Reading a cyclophilin-like surface, one substitution at a time

The target is a cyclophilin-like domain-containing protein from Bacillota, and the binder is a 73-residue minibinder. Every structure and every outcome below was computed, not measured, so whether any of these designs really binds is unknown.

Target sequence: MKYYINDTLVPVIWEDNASTRSLMEDVSEGDMVISMSRYGGNEQVGSLRKQYRSNDKQMTTHNGDIVLYNSNNLVVFYGSNSWAYTKLGKIDLPEQEVTDLLSNEDVIITIKK
Starting binder sequence: QRFPELMIRDEANRLIKEEIRRQSGGKLSEEEVQERAEEMAGKFNESEAYQADDGLSIKTKFEKFLKELEAQQ

In silico complex, binder last:
């Protein structure tokens, strides 16, 4: 799956779990476009159009972590937070580049096959 | 966009830190409070009180969690 922040393609190391497989099925049928909002200075969050299968586990996030929160929110971090999430993947870029991509404005995330 | 689930997460974290400060008599540094809050959040997230699909408020779930912890001690 290809992951875009606005018009920038970024490398993602995807988890292989029930959640990412369900996401991949939907993306195979059409691009997923999510309007994101900055929240709390640490994350971008966007509502998904449905509930996804989740398996939440306590974790501490770092820049680039991509998670499913409450089965229906896509969250990408540029800061640290500790809570129960389903990990979807991680942006494979240096932390400062992740911060530069995510901290300056609300972004649009696009996920393509 | 409104994210009520993030507000619930943030309220839970506020309750956790409040309890840690209460238990320590306010004598912990913010770093120490954060470390203990991460540990307690992990226990709370795995607890039956949090996991139950019963419609209770996050505050009520946290109060139930604390009672269960006391019963184990």

The target's site is mostly strand surface. It is rich in aromatics (Y39, Y69, F77, W83, Y85), with one acidic residue, E43, among them and a more polar edge at Q58, M59, T60 and S82. In the starting model, the binder's first helix lay across the aromatics. Its L6 packed on Y39, V45 and Y69, while R9 paired with E43. The second helix brought E38 to S82, and A41, F44 and N45 to W83. Each candidate below changed the running best, and a substitution was carried forward only if the candidate replaced it.

1. The first candidate carried R9->K, on the binder's first helix. It was expected to hurt badly, and the starting design stayed the running best. R9 had formed a salt bridge with target E43, hydrogen-bonded to Y85 and packed on N81 and W83. With K9 the model gave no placement that could be trusted, so the new contacts can't be read. Lysine keeps the positive charge, so charge alone was probably not enough here.

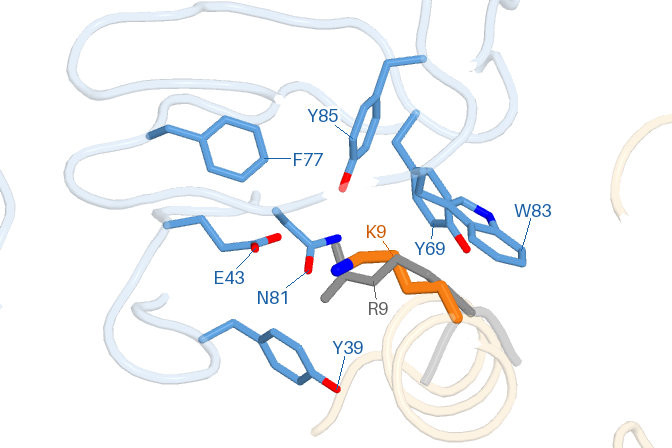
Close-up of R9->K with target residues Y39, E43, Y69, F77, N81, W83 and Y85; the old side chain is gray, the new one orange and the target blue. Throughout, dashed lines are the polar contacts of just the one model drawn; the text counts only contacts that most of the models share.

2. A41->F, on the second helix, came next. The modelled interface deteriorated, and the substitution was dropped. A41 is a small residue resting against target W83. No reliable pose emerged for F41; one likely reason is that a ring is too bulky for a spot that held a methyl group.

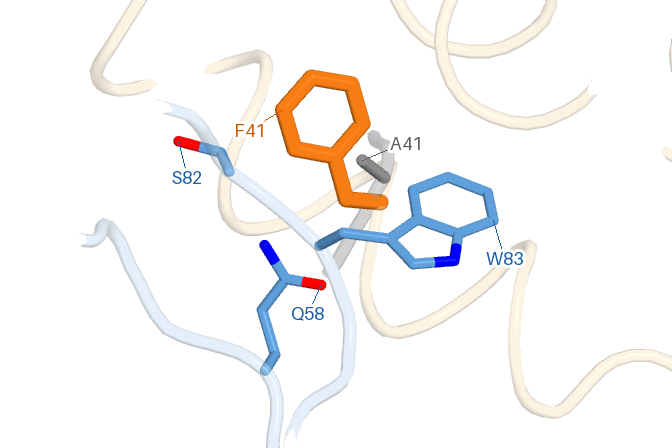
Close-up of A41->F with target residues Q58, S82 and W83.

3. This candidate paired E5->R, at the start of the first helix, with Y50->F, in a loop. Predicted affinity fell, and neither was kept. E5 had packed on target Y69 and N70, with its backbone hydrogen-bonded to Y69, and Y50 had packed on W83. The variant's pose was too uncertain to interpret, and the pair can't be separated, so the loss belongs to neither substitution in particular.

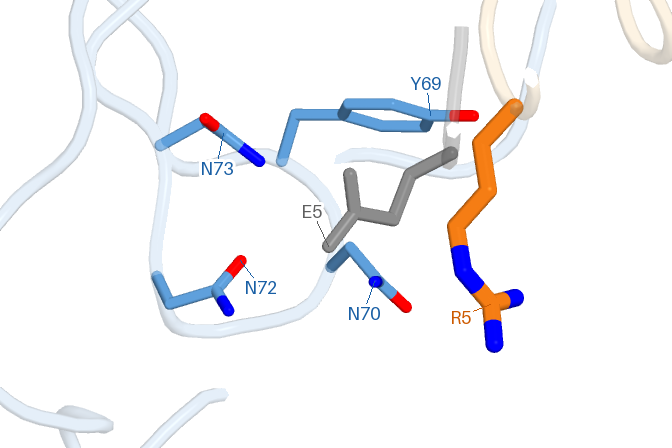
Close-up of E5->R with target residues Y69, N70, N72 and N73.

4. R9->E reversed the charge at position 9. It was expected to hurt severely, and R9 stayed. The arginine had faced target E43, and a glutamate there would set two negative charges near each other, which probably explains much of the fall. The model found no dependable arrangement for the variant.

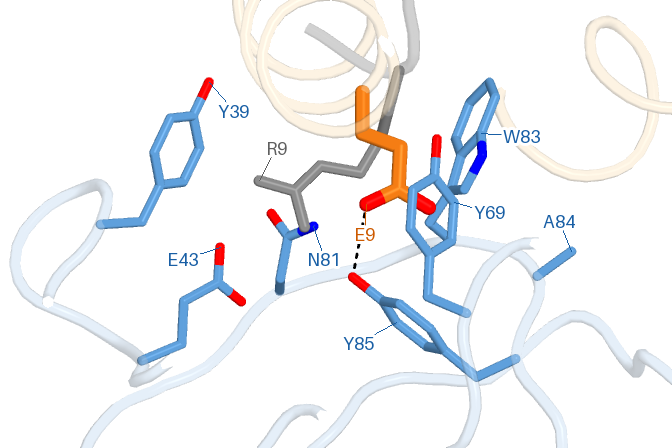
Close-up of R9->E with target residues Y39, E43, Y69, N81, W83, A84 and Y85.

5. L6->Y and D10->A were made together on the first helix. Predicted affinity fell steeply, and both were discarded. L6 had packed on target Y39, V45 and Y69, while D10 had hydrogen-bonded to Y39 and packed on it. Alanine can't make that side-chain bond and tyrosine is larger than leucine, but this candidate alone can't say which change mattered. Its pose was not reliable either.

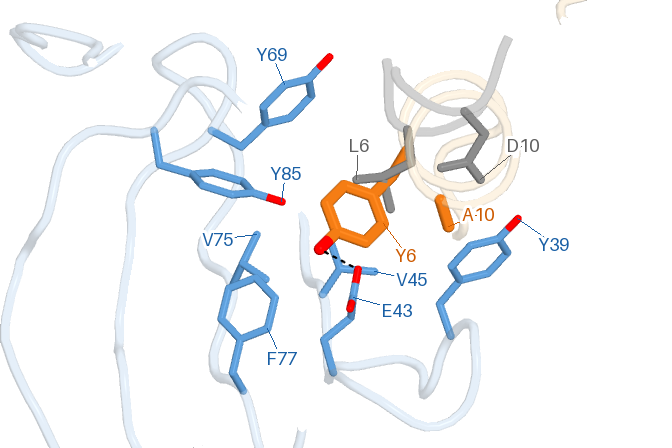
Close-up of L6->Y and D10->A with target residues Y39, E43, V45, Y69, V75, F77 and Y85.

6. D10->W put a large aromatic side chain opposite target Y39. The modelled interface deteriorated, and D10 was retained. Tryptophan might have been imagined stacking on the tyrosine, but no trustworthy pose showed it doing so. The loss of a small, charged hydrogen-bonding group is a plausible cause.

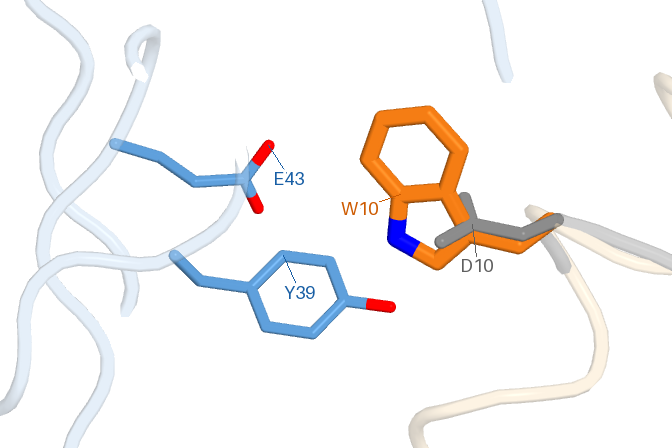
Close-up of D10->W, laid onto the earlier design's pose, with target residues Y39 and E43.

7. D10->F tried a smaller aromatic at the same place. It too was expected to hurt, and the running best was unchanged. This time the contacts could be read: F10 packed on target Y39, G40 and E43, and N13 gained a hydrogen bond to the backbone of S82. Against that, D10's bond to Y39 was gone, F3 came away from V45 and G46, and E5 no longer packed on Y69. The added packing apparently did not repay those losses.

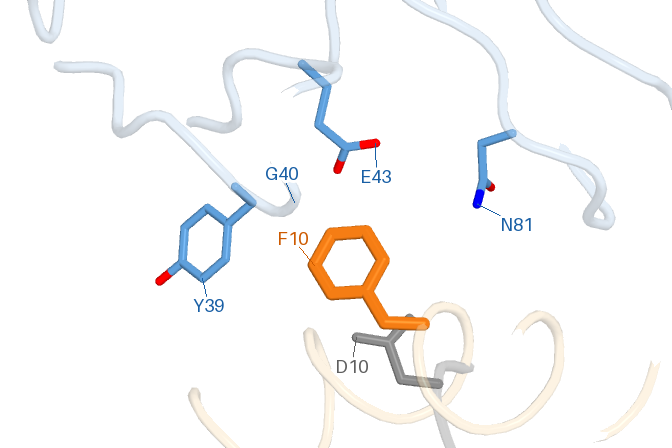
Close-up of D10->F with target residues Y39, G40, E43 and N81.

8. A12->Q lengthened a small first-helix residue that had packed on target W83. The predicted loss was large, and A12 was kept. The model offered no firm pose for Q12. As glutamine is both bigger and more polar than alanine, it probably suits this close contact with an aromatic ring poorly.

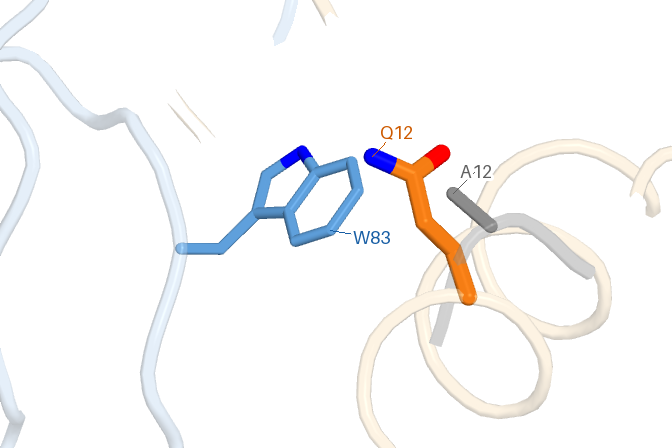
Close-up of A12->Q with target residue W83.

9. R9->G and D10->F were combined. The modelled interface deteriorated sharply, and neither was carried forward. Glycine has no side chain with which to reach target E43, Y85 or W83, so the contacts R9 made there could not survive. D10->F had already looked unfavorable alone, though the two effects can't be divided here, and the pose was unreliable.

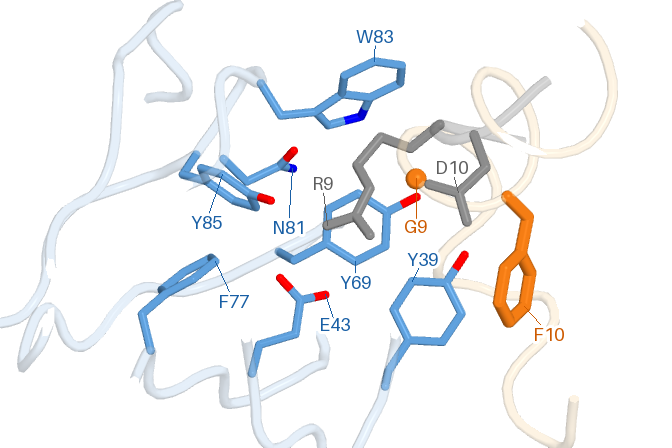
Close-up of R9->G and D10->F with target residues Y39, E43, Y69, F77, N81, W83 and Y85.

10. E38->F replaced an acid on the second helix with an aromatic. Predicted affinity rose by a large margin, and the candidate became the running best. E38 had hydrogen-bonded to target S82 and packed on it. F38 packed on Q58, M59 and S82, and its backbone hydrogen-bonded to Q58, although N45 lost its own bond to Q58. A broad, nonpolar side chain probably covers this edge of the target better than a charged one.

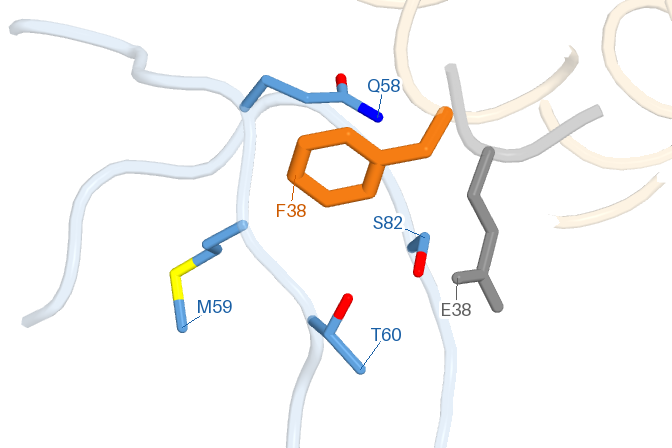
Close-up of E38->F with target residues Q58, M59, T60 and S82.

11. D10->A was now made alone, on the design carrying F38. It was expected to hurt badly, and D10 remained. The variant gave no settled pose, but alanine certainly lacks the group that bonded to target Y39. With no second substitution to share the blame, this result points to D10 itself as important.

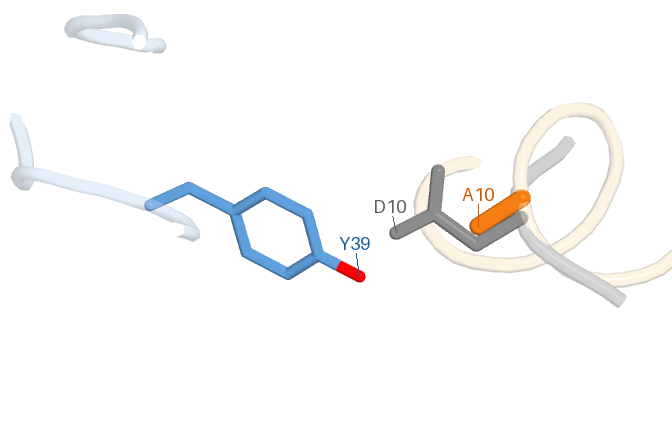
Close-up of D10->A, laid onto the earlier design's pose, with target residue Y39.

12. R9->E returned, joined by F38->L. The predicted fall was again large, and both were rejected. R9->E had done similar harm alone in the starting design, and the charge clash with target E43 remains a likely cause. What leucine does at position 38 stays open, because it was not tested separately and no confident contacts were seen.

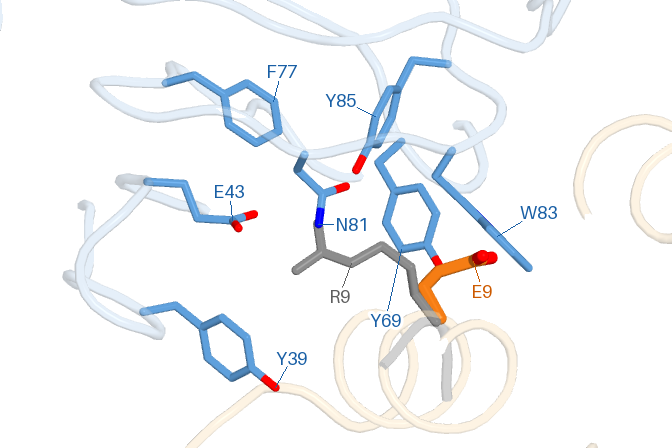
Close-up of R9->E, laid onto the earlier design's pose, with target residues Y39, E43, Y69, F77, N81, W83 and Y85.

13. I16->L was a subtle change of shape near the middle of the first helix. Predicted affinity fell, and I16 stayed. Both side chains made only marginal contact with target W83, so the contacts do not explain the result.

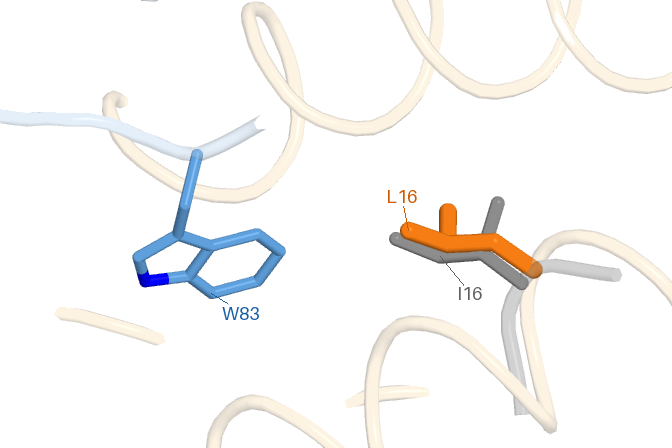
Close-up of I16->L with target residue W83.

14. M7->W enlarged a first-helix residue at the fringe of the site. The modelled interface was essentially unchanged, and M7 was retained. M7 had grazed target Y39, whereas W7 hydrogen-bonded to Y39 through its backbone. That extra bond brought no visible predicted gain.

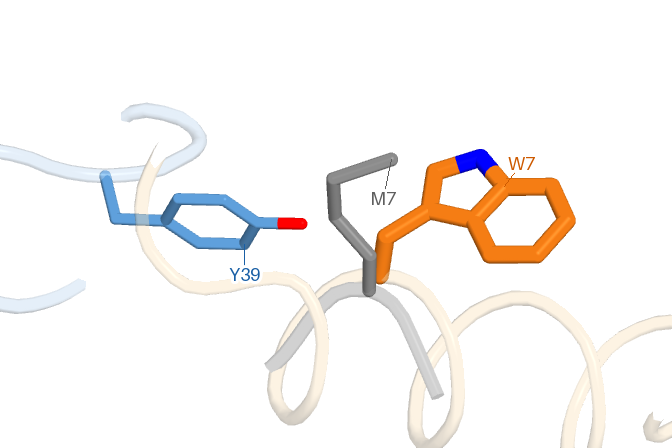
Close-up of M7->W with target residue Y39.

15. R9->K was tried again, now beside F38. It was still expected to hurt badly, and R9 was kept. Here K9 could be seen clearly: it held the salt bridge with target E43, hydrogen-bonded to N81 and Y85, and packed on Y69 and W83. On paper that looks like a fair replacement, so the listed contacts do not account for the drop.

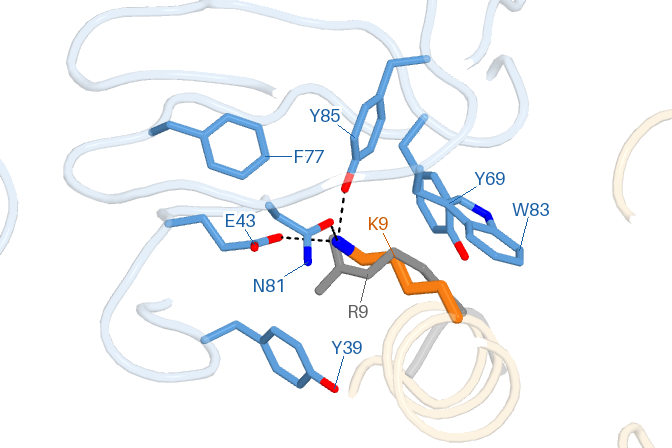
Close-up of R9->K with target residues Y39, E43, Y69, F77, N81, W83 and Y85.

16. F3->T, in the loop before the first helix, was paired with F38->S. Predicted affinity dropped heavily, and both phenylalanines stayed. F3 had packed on target V45 and G46, and F38 on Q58, M59 and S82. Both replacements are small and polar, which probably costs nonpolar contact, but the shares can't be split and the pose was not dependable.

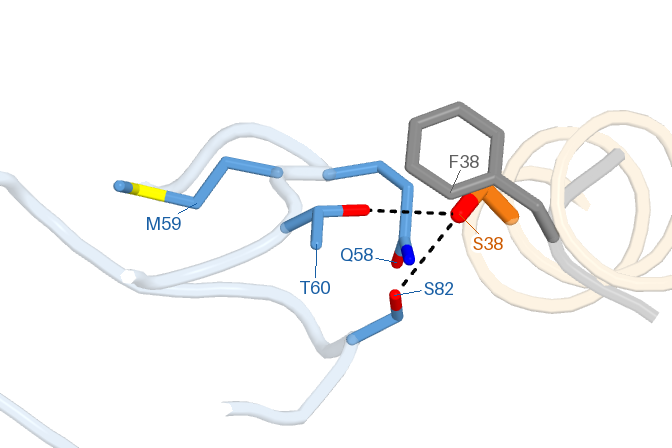
Close-up of F38->S with target residues Q58, M59, T60 and S82.

17. E5->M on the first helix and N45->Q on the second were made together. The modelled interface improved, and the pair was carried forward. M5 repeated E5's contacts with target Y69 and N70. Q45 still packed on W83 and A84, and added hydrogen bonds to Q58, W83 and the backbone of A84. Glutamine's longer reach may have helped, but the gain can't be assigned to either substitution.

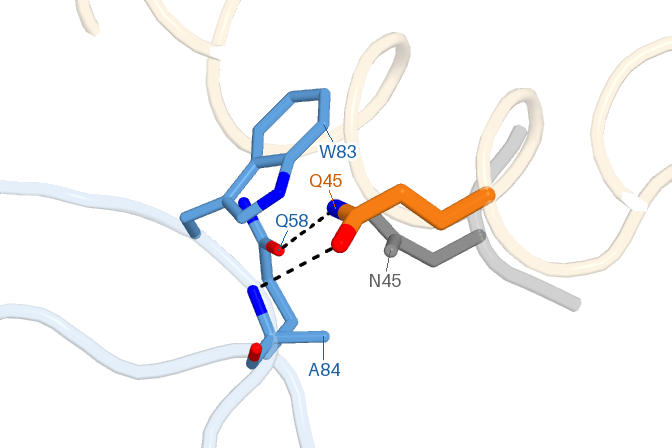
Close-up of N45->Q with target residues Q58, W83 and A84.

18. N13->Q lengthened a first-helix amide. Predicted affinity rose, and the candidate became the running best. N13 had only packed on target W83; Q13 kept that contact and hydrogen-bonded to N81 and to the backbone of S82. The longer side chain plausibly reaches polar partners that asparagine missed. M5's backbone bond to Y69 was lost, while M5 gained contact with N73.

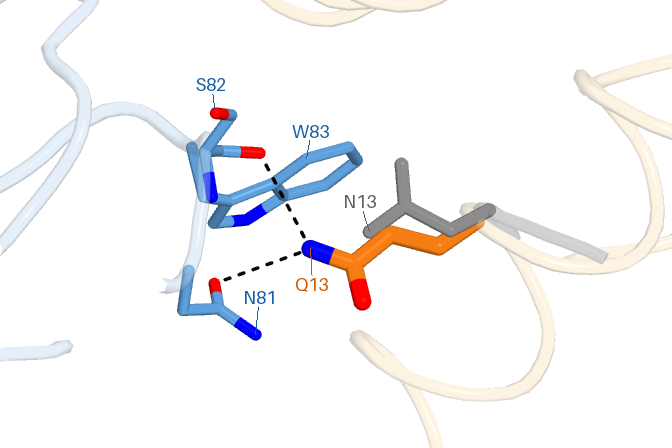
Close-up of N13->Q with target residues N81, S82 and W83.

19. L6->I and D10->N were made together on the first helix. The modelled interface deteriorated severely, and neither was kept. I6 packed on the same target residues as L6, namely Y39, V45 and Y69, but N10 held no lasting contact with the target. Losing aspartate's negative charge may matter, though the two changes were not separated.

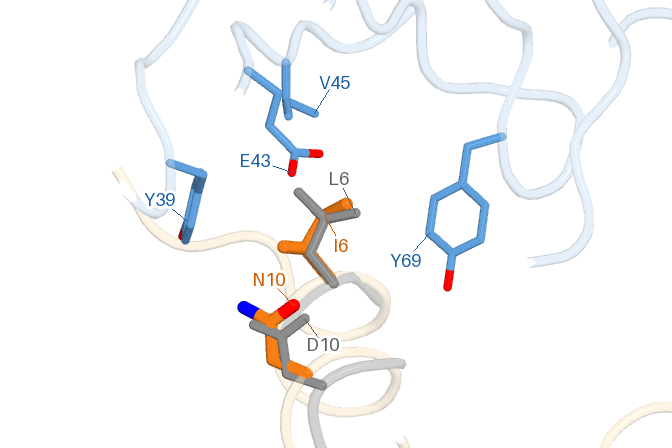
Close-up of L6->I and D10->N with target residues Y39, E43, V45 and Y69.

The best design overall was therefore the one from candidate 18, which carries E5->M, N13->Q, E38->F and N45->Q. It was predicted to be far better than the starting design.

Final binder sequence: QRFPMLMIRDEAQRLIKEEIRRQSGGKLSEEEVQERAFEMAGKFQESEAYQADDGLSIKTKFEKFLKELEAQQ

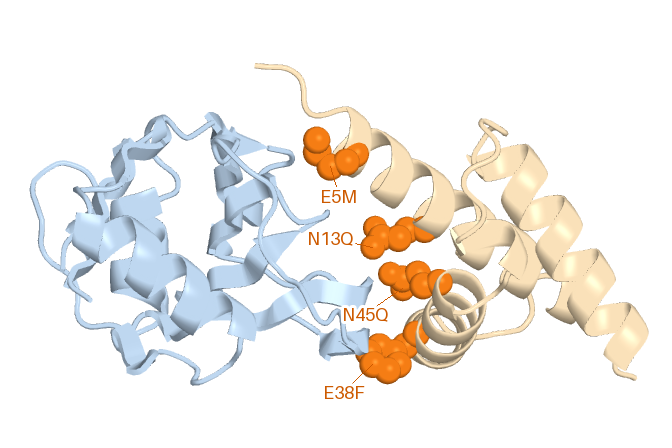
The whole final complex, with the target pale blue, the binder pale orange and the side chains that differ from the start shown as orange spheres.

What does this target want from a binder? The predictions favor a first helix with arginine at position 9, facing target E43, Y85 and W83. Lysine, glutamate and glycine all came with large predicted losses, glycine only in company. Next to it, position 10 favors aspartate, bonded to Y39; alanine, phenylalanine and tryptophan each fared worse alone, and asparagine did so alongside another change.

Around W83, the predictions favor small residues at positions 12 and 41, where glutamine and phenylalanine respectively looked unfavorable. Position 13 favors a glutamine that can reach N81 and S82. Glutamine at 45 and methionine at 5 look promising, but only as a pair.

At the edge formed by Q58, M59 and S82, position 38 favors phenylalanine over glutamate. Leucine and serine there were tested only alongside other changes, so their own effects are uncertain. The same doubt covers changes to F3, L6 and Y50, which are best left alone for now.

The things to avoid are a negative charge facing E43, the loss of D10's bond to Y39, and bulk forced against W83 where alanine fits. Contacts are a guide, not a guarantee: lysine at position 9 kept most of arginine's and was still predicted to be far worse.